# Mutating a nanobody against a Shewanella DUF6916 protein

The target is a DUF6916 domain-containing protein from Shewanella, possibly a single domain of it.

Target sequence: MKLYTINNLIALLGEHITLTDSQGSRLQLVIHSVEQGVQRVPEWEAFALYLLGQENIRVPQGSYLFEHPALGAETLFISPKSQLEYEIVFNRRVD

Starting nanobody, numbered sequentially along the chain: QVQLVESGGGLVQAGGSLRLSCVVSGSYFDSFVMGWYRQAPGKQRELVAAIVSDDTTNYVDSVKGRFTISKDNAKKTVYLQMNSLKPEDTADYFCNLKTKRSPYSKVWGQGTQVTVSS

A model of the two together, with the target as the first chain:
């Protein structure tokens, strides 16, 4: 998760990121937007990444492998927010 | 700064058609996704149609085959052609676009109201 920073994600807006499920099926989503959390707590960073999905495929809520050359490979929990929009929430301690 | 002005809404009978327009002022280049959202009373704003920079389009099931998103880069305008309108399509409609220069998508215009009567 080290490379999943707000600044790195903003630089990658519009690019595709690859999701791989436990069966090895791959899906591309678009890095759509980043939103900072409403509450700010010292020593903690909170933001959400929004991904644009594909109309013919629904991704159930769960953890999947995500890959992008500039972000590496990470297992992340994704939640559907609508038919086309998905959310990954980041909440981590900042050293 | 980007500004978005939606127009083309109105009152229409079920089965009718409307064409929504979204005029973009300010920077239009570097747009990578343009979308139409709708918000019915008491509901959250929901993306219903999107067009990506490679011209790929995506629609939610409830509008697929009835709505068409398109763009005219010369006019800096995004369109939503809505055919075979249903009372369930009644909502405020908003456009939005994503660019690297406006990465936080918190700015919304006033929208344009679509009311479909039975």

All the structures and binding effects described here come from computation, and none from measurement.

## 1. S to R at position 105

The starting nanobody is the first template, and its S105, in CDR3, only grazes target S33. With arginine here, the variant is predicted to bind more weakly. The model cannot place it confidently on the target, so there are no new contacts to read. A long, charged side chain may be hard to accommodate here, and the serine stays.

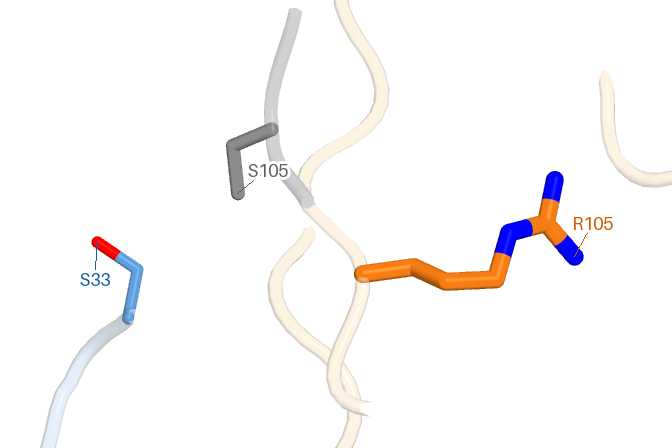
S to R at position 105 beside target S33, with the variant laid onto the template's pose; the old side chain is gray, the new one orange and target residues blue. Only one of the repeated predictions is pictured each time, with dashes for its possible hydrogen bonds; a bond that most other predictions lack is treated as absent in the text.

## 2. Y to F at position 59

Y59, in the binder's CDR2, hydrogen bonds to target E55 through the backbone. Removing its hydroxyl leaves predicted affinity about where it was. F59 makes the same bond, and binder Y104 picks up a contact with target I6. The hydroxyl seems dispensable, as one would expect for a main-chain interaction. The template is unchanged.

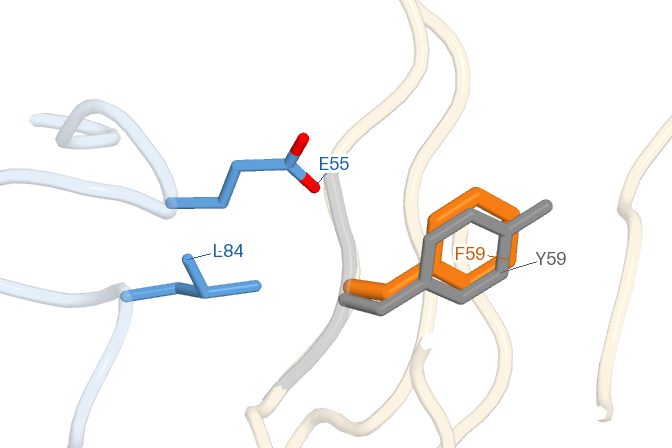
Y to F at position 59, with target E55 and L84.

## 3. F to L at position 32

The binder's F32, in CDR1, lies against target L13, G14 and H32. By the model, the leucine variant is about as likely to bind. L32 reaches only L13. Elsewhere, binder N58 gains a hydrogen bond to the backbone of target G53 and binder K100 meets target A11, while binder D61 loses its salt bridge to target R58. These shifts may roughly cancel, and the template keeps F32.

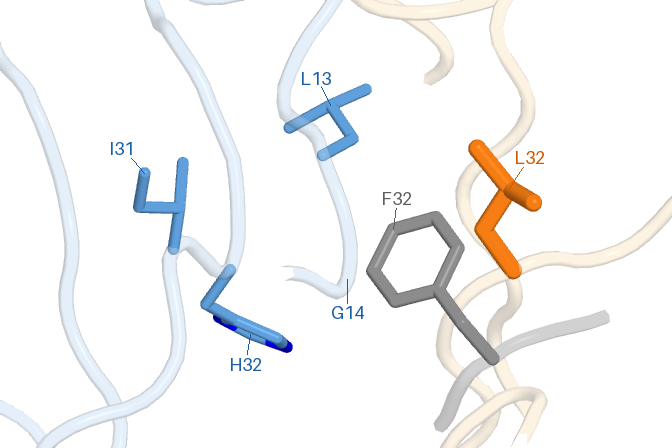
F to L at position 32, with target L13, G14, I31 and H32.

## 4. K to R at position 100

K100, in CDR3, hydrogen bonds to the backbone of target A11 and rests on target L13. Predicted affinity falls when it becomes arginine, and no reliable pose emerges. The charge is the same, so shape is the likelier problem: a broad guanidinium group may not fit where the lysine's amine does. The mutation is dropped.

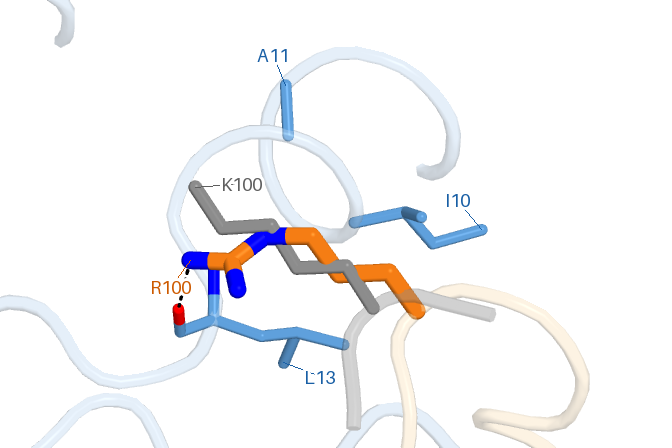
K to R at position 100, with target I10, A11 and L13.

## 5. N to A at position 58

The binder's N58, in CDR2, sits against target L84. The alanine variant is predicted to bind more tightly. A58 keeps that contact, and the only loss elsewhere is between binder F32 and target H32. A methyl group probably suits the leucine surface better than a polar amide, which must shed water to pack there. This variant becomes the template.

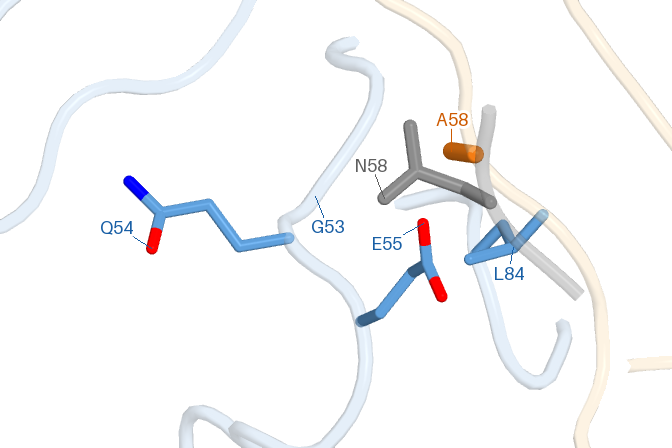
N to A at position 58, with target G53, Q54, E55 and L84.

## 6. A to L at position 50

A50, also in CDR2, contacts L52 on a strand of the target. With leucine in its place, predicted affinity falls sharply, and the model finds no convincing arrangement of the complex. If alanine already fills the space against target L52, a larger side chain would push the surfaces apart, however hydrophobic it is. A50 stays.

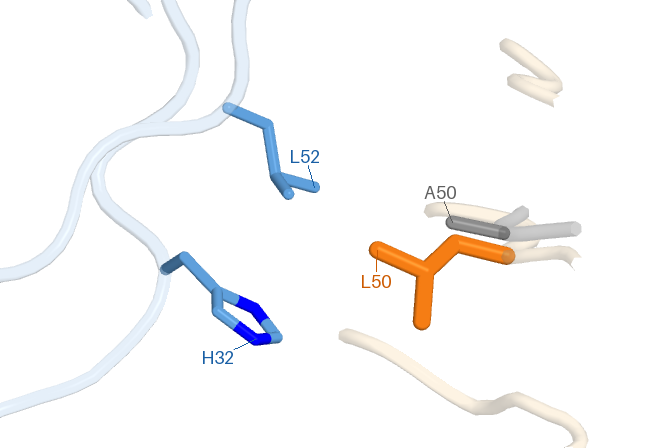
A to L at position 50, with target H32 and L52.

## 7. K to E at position 106

K106, in CDR3, forms a salt bridge with target E35. Reversing the charge makes little difference to predicted binding, even though E106 now sits close to another carboxylate. The contacts do not explain this tolerance, although solvent might screen the repulsion. The template keeps its lysine.

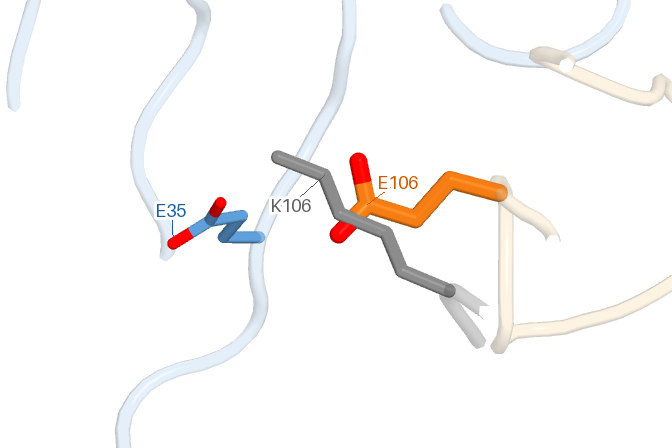
K to E at position 106 near target E35, with the old binder laid onto the new pose.

## 8. Y to L at position 59

In the current template, binder Y59 only skims target E55, Q83 and L84. Predicted affinity rises with leucine. L59 restores the backbone hydrogen bond to E55, and binder K106 now packs against target E35, though binder K64 loses its salt bridge to E55. Tyrosine and phenylalanine made that backbone bond earlier, so it is unlikely to be the whole reason; a smaller side chain may let this segment settle more comfortably. L59 joins A58 in the template.

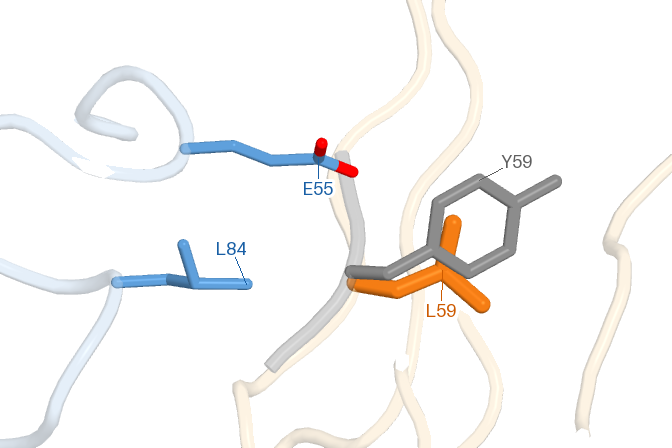
Y to L at position 59, with target E55 and L84.

## 9. P to W at position 103

P103, in CDR3, has no consistent contact with the target in this template. The tryptophan variant is less likely to bind, by the model. Yet W103 lies against target I6, I10 and V34, and binder K64 regains its salt bridge to target E55. Those gains cannot explain the result; perhaps the loop relies on proline's rigidity to hold its shape. The proline is retained.

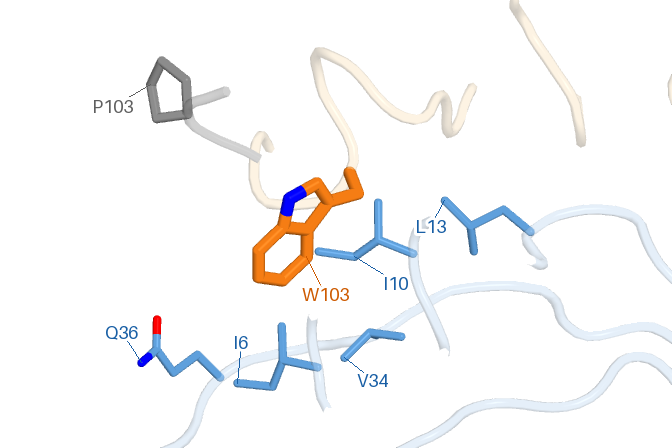
P to W at position 103 among target I6, I10, L13, V34 and Q36, with the old binder laid onto the new pose.

## 10. A to G at position 58

Binder A58 rests its methyl group on target L84. Remove that group, and the variant is predicted to bind much more weakly. G58 makes only glancing contact with target E55 and L84. Glycine probably costs both the hydrophobic packing and some backbone stiffness, so the template holds on to alanine.

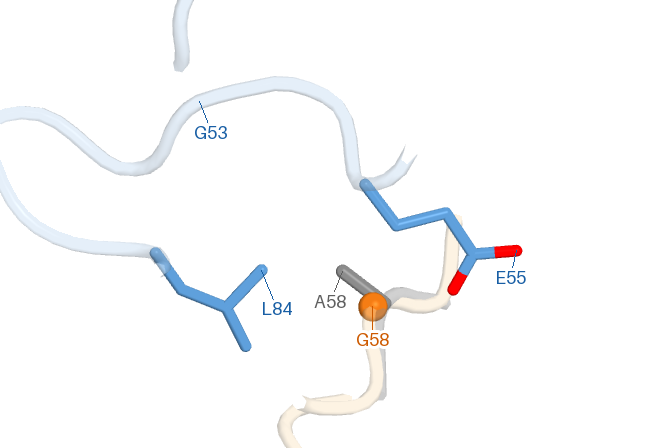
A to G at position 58, with target G53, E55 and L84.

## 11. T to N at position 99

T99, in CDR3, just brushes target L13. Asparagine here lowers predicted affinity. N99 has no lasting contact with the target, and binder K106 loses both its packing and its salt bridge with target E35. The effect looks indirect: the β-branched threonine may help shape the loop that presents the other side chains. T99 stays.

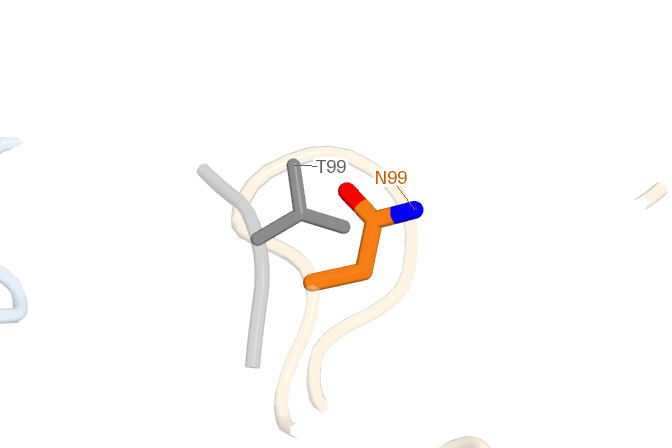
T to N at position 99, with no target residue close enough to draw.

## 12. T to V at position 57

T57, in CDR2, makes only marginal contact with target E55. Valine has nearly the same shape, with a methyl in place of the hydroxyl. The model rates this variant as less likely to bind. V57 is just as marginal against E55, so the contacts offer no explanation. The mutation is set aside.

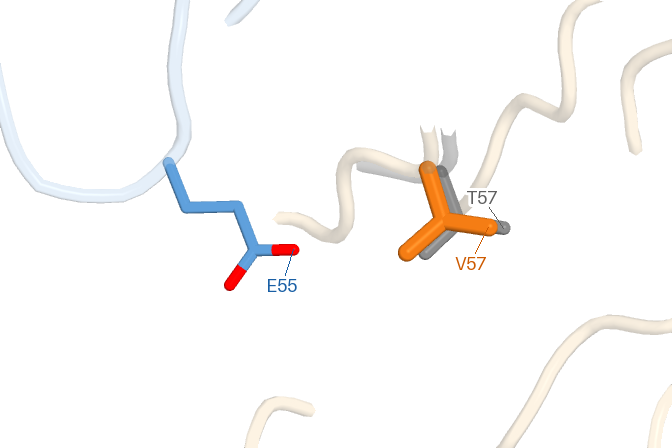
T to V at position 57, with target E55.

## 13. K to T at position 106

By now binder K106 packs against target E35, forms a salt bridge with it and hydrogen bonds to the backbone of target V34. The threonine variant is predicted to bind more weakly, and T106 holds no steady contact. Since glutamate was tolerated earlier, reach may matter more than charge, or the lysine may simply contribute more in this template. K106 is kept.

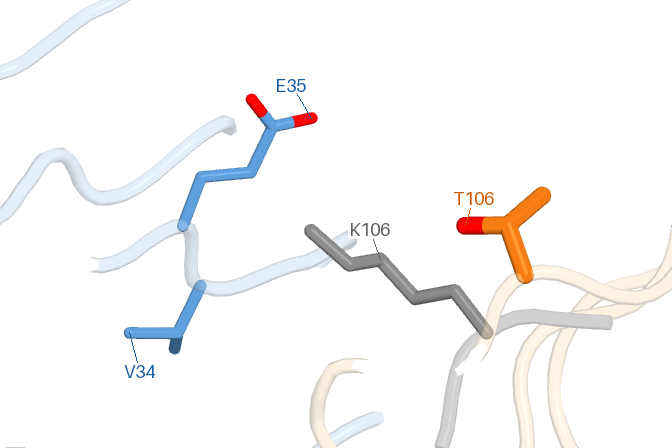
K to T at position 106, with target V34 and E35.

## 14. A to S at position 58

Serine adds a hydroxyl to the binder alanine that contacts target L84. Predicted affinity falls. S58 still lies against L84, but its hydroxyl finds no hydrogen-bond partner on the target. As with the original asparagine, a polar group seems a poor match for the leucine, and A58 remains.

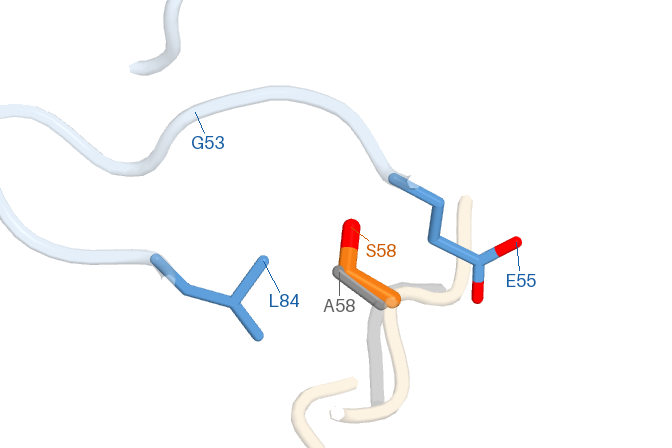
A to S at position 58, with target G53, E55 and L84.

## 15. A to T at position 58

Threonine puts both a hydroxyl and a methyl on the side chain facing target L84. This variant is predicted to bind more weakly than the alanine template. T58 touches target E55 as well as L84, but the extra contact apparently does not pay for the added polarity and branching. The template does not change.

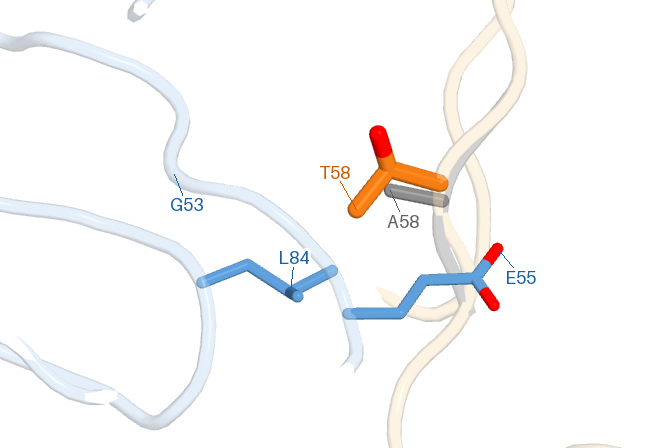
A to T at position 58, with target G53, E55 and L84.

## 16. A to W at position 58

Here the binder's methyl group against target L84 gives way to an indole. By the model, the variant is far less likely to bind. W58 spreads over target V30, L52, G53, Q54, E55 and L84, and hydrogen bonds to the G53 backbone. Meanwhile binder A50 loses target L52, and binder V52 loses target G14. The ring probably wedges its neighbors away from the surface, and alanine is kept.

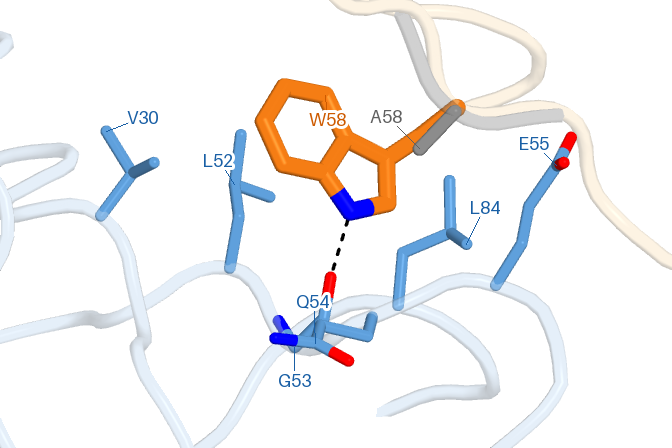
A to W at position 58, with target V30, L52, G53, Q54, E55 and L84.

## 17. S to K at position 31

The binder's S31, in CDR1, makes no persistent contact with the target. With lysine, predicted affinity rises. K31 only grazes target L13, G14 and E15, but in CDR3, P103 now meets target I10 and Y104 meets target V34, while K100 lets go of target A11. Attraction to the acidic E15 may help, though no salt bridge appears, as may the reseated CDR3. K31 is carried into the template.

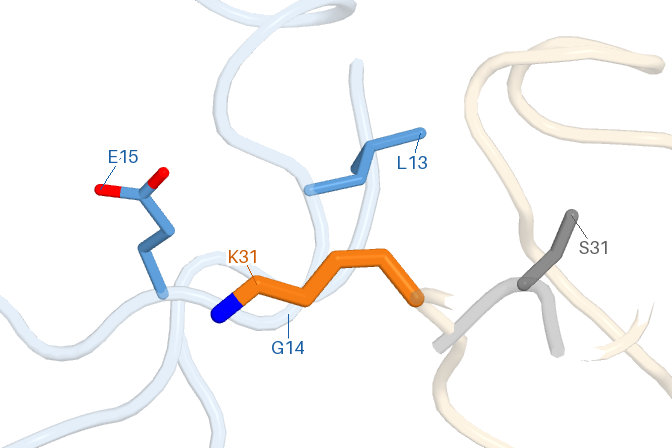
S to K at position 31, with target L13, G14 and E15.

## 18. V to Q at position 52

Binder V52, in CDR2, nestles against target G14 and V30. Glutamine brings a large fall in predicted affinity. Q52 retains only V30. Binder D54 and T56 both lose their hold on target H16, and binder D61 stops packing against target Q83, although binder K100 regains target A11. A longer, polar side chain probably disturbs a snug hydrophobic fit and the loop beside it. V52 stays.

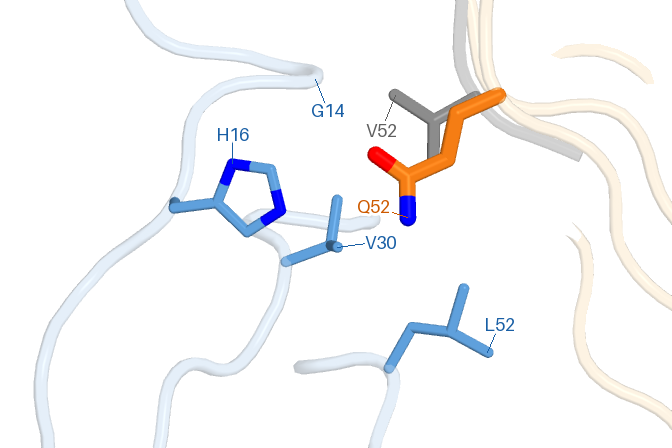
V to Q at position 52, with target G14, H16, V30 and L52.

## 19. L to W at position 59

Binder L59 hydrogen bonds to target E55 through the backbone. The tryptophan variant is predicted to bind far more weakly. W59 lies against E55 and still hydrogen bonds to it. Binder V33 and K98 gain target L13, and binder A58 gains target L52, but binder K64 loses its hydrogen bond to target N56 and binder P103 leaves target I10. Such scattered changes suggest that the bulky ring shifts the whole nanobody. Leucine is retained.

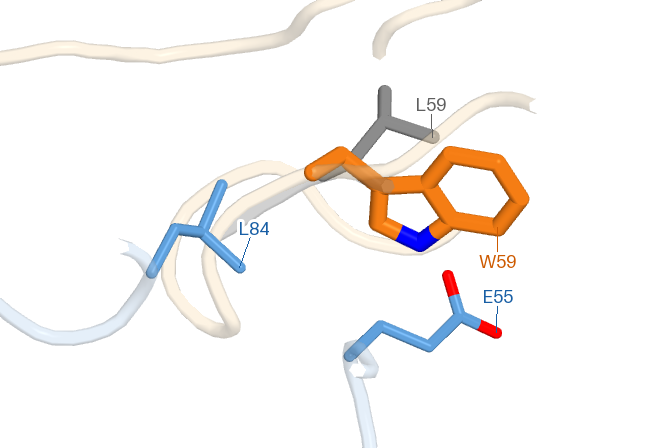
L to W at position 59, with target E55 and L84.

## What this target wants from a binder

The best design is variant 17, which combines S to K at position 31, N to A at position 58 and Y to L at position 59. It is predicted to bind much more tightly than the starting nanobody, and its interface is modelled with confidence.

Final sequence: QVQLVESGGGLVQAGGSLRLSCVVSGSYFDKFVMGWYRQAPGKQRELVAAIVSDDTTALVDSVKGRFTISKDNAKKTVYLQMNSLKPEDTADYFCNLKTKRSPYSKVWGQGTQVTVSS

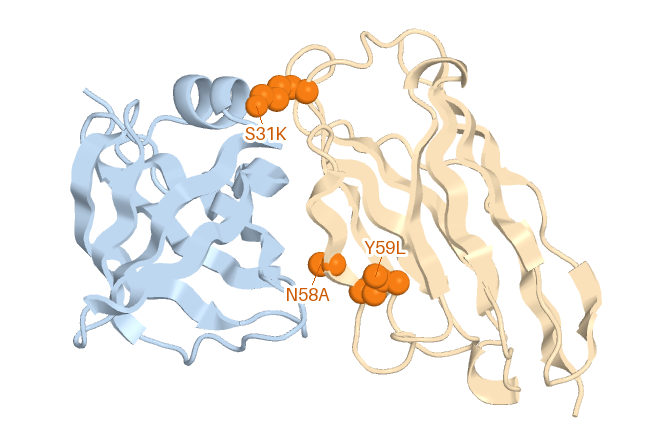
The final complex, with the target pale blue, the binder pale orange and the side chains that differ from the start as orange spheres.

The predictions favor compact, nonpolar side chains in CDR2: A50 against target L52, V52 against target G14 and V30, and A58 against target L84. Position 58 is particularly exacting, with alanine preferred to smaller, larger and more polar residues. At position 59, where the backbone bonds to target E55, leucine is favored over aromatic rings.

Other binder contacts surround these, although they were never mutated. V33 and K98 meet target H32, and D54 and T56 hold target H16. In the framework, L47 and V60 flank target L84, D61 engages target R58 and Q83, and K64 bonds to target N56.

CDR3 covers target I10 and V34 with K100, P103 and Y104, and reaches target E35 with K106. The predictions favor keeping lysine at 100, proline at 103 and a long side chain at 106, along with T57, T99 and S105, which have little direct contact. In CDR1, they favor lysine at 31, near target E15.

The main things to avoid are bulk at binder positions 50, 58 and 59, a long polar residue at 52, and glycine at 58. Added contacts are a poor guide here: each tryptophan touches more of the target than the residue it replaces, and each lowers predicted affinity.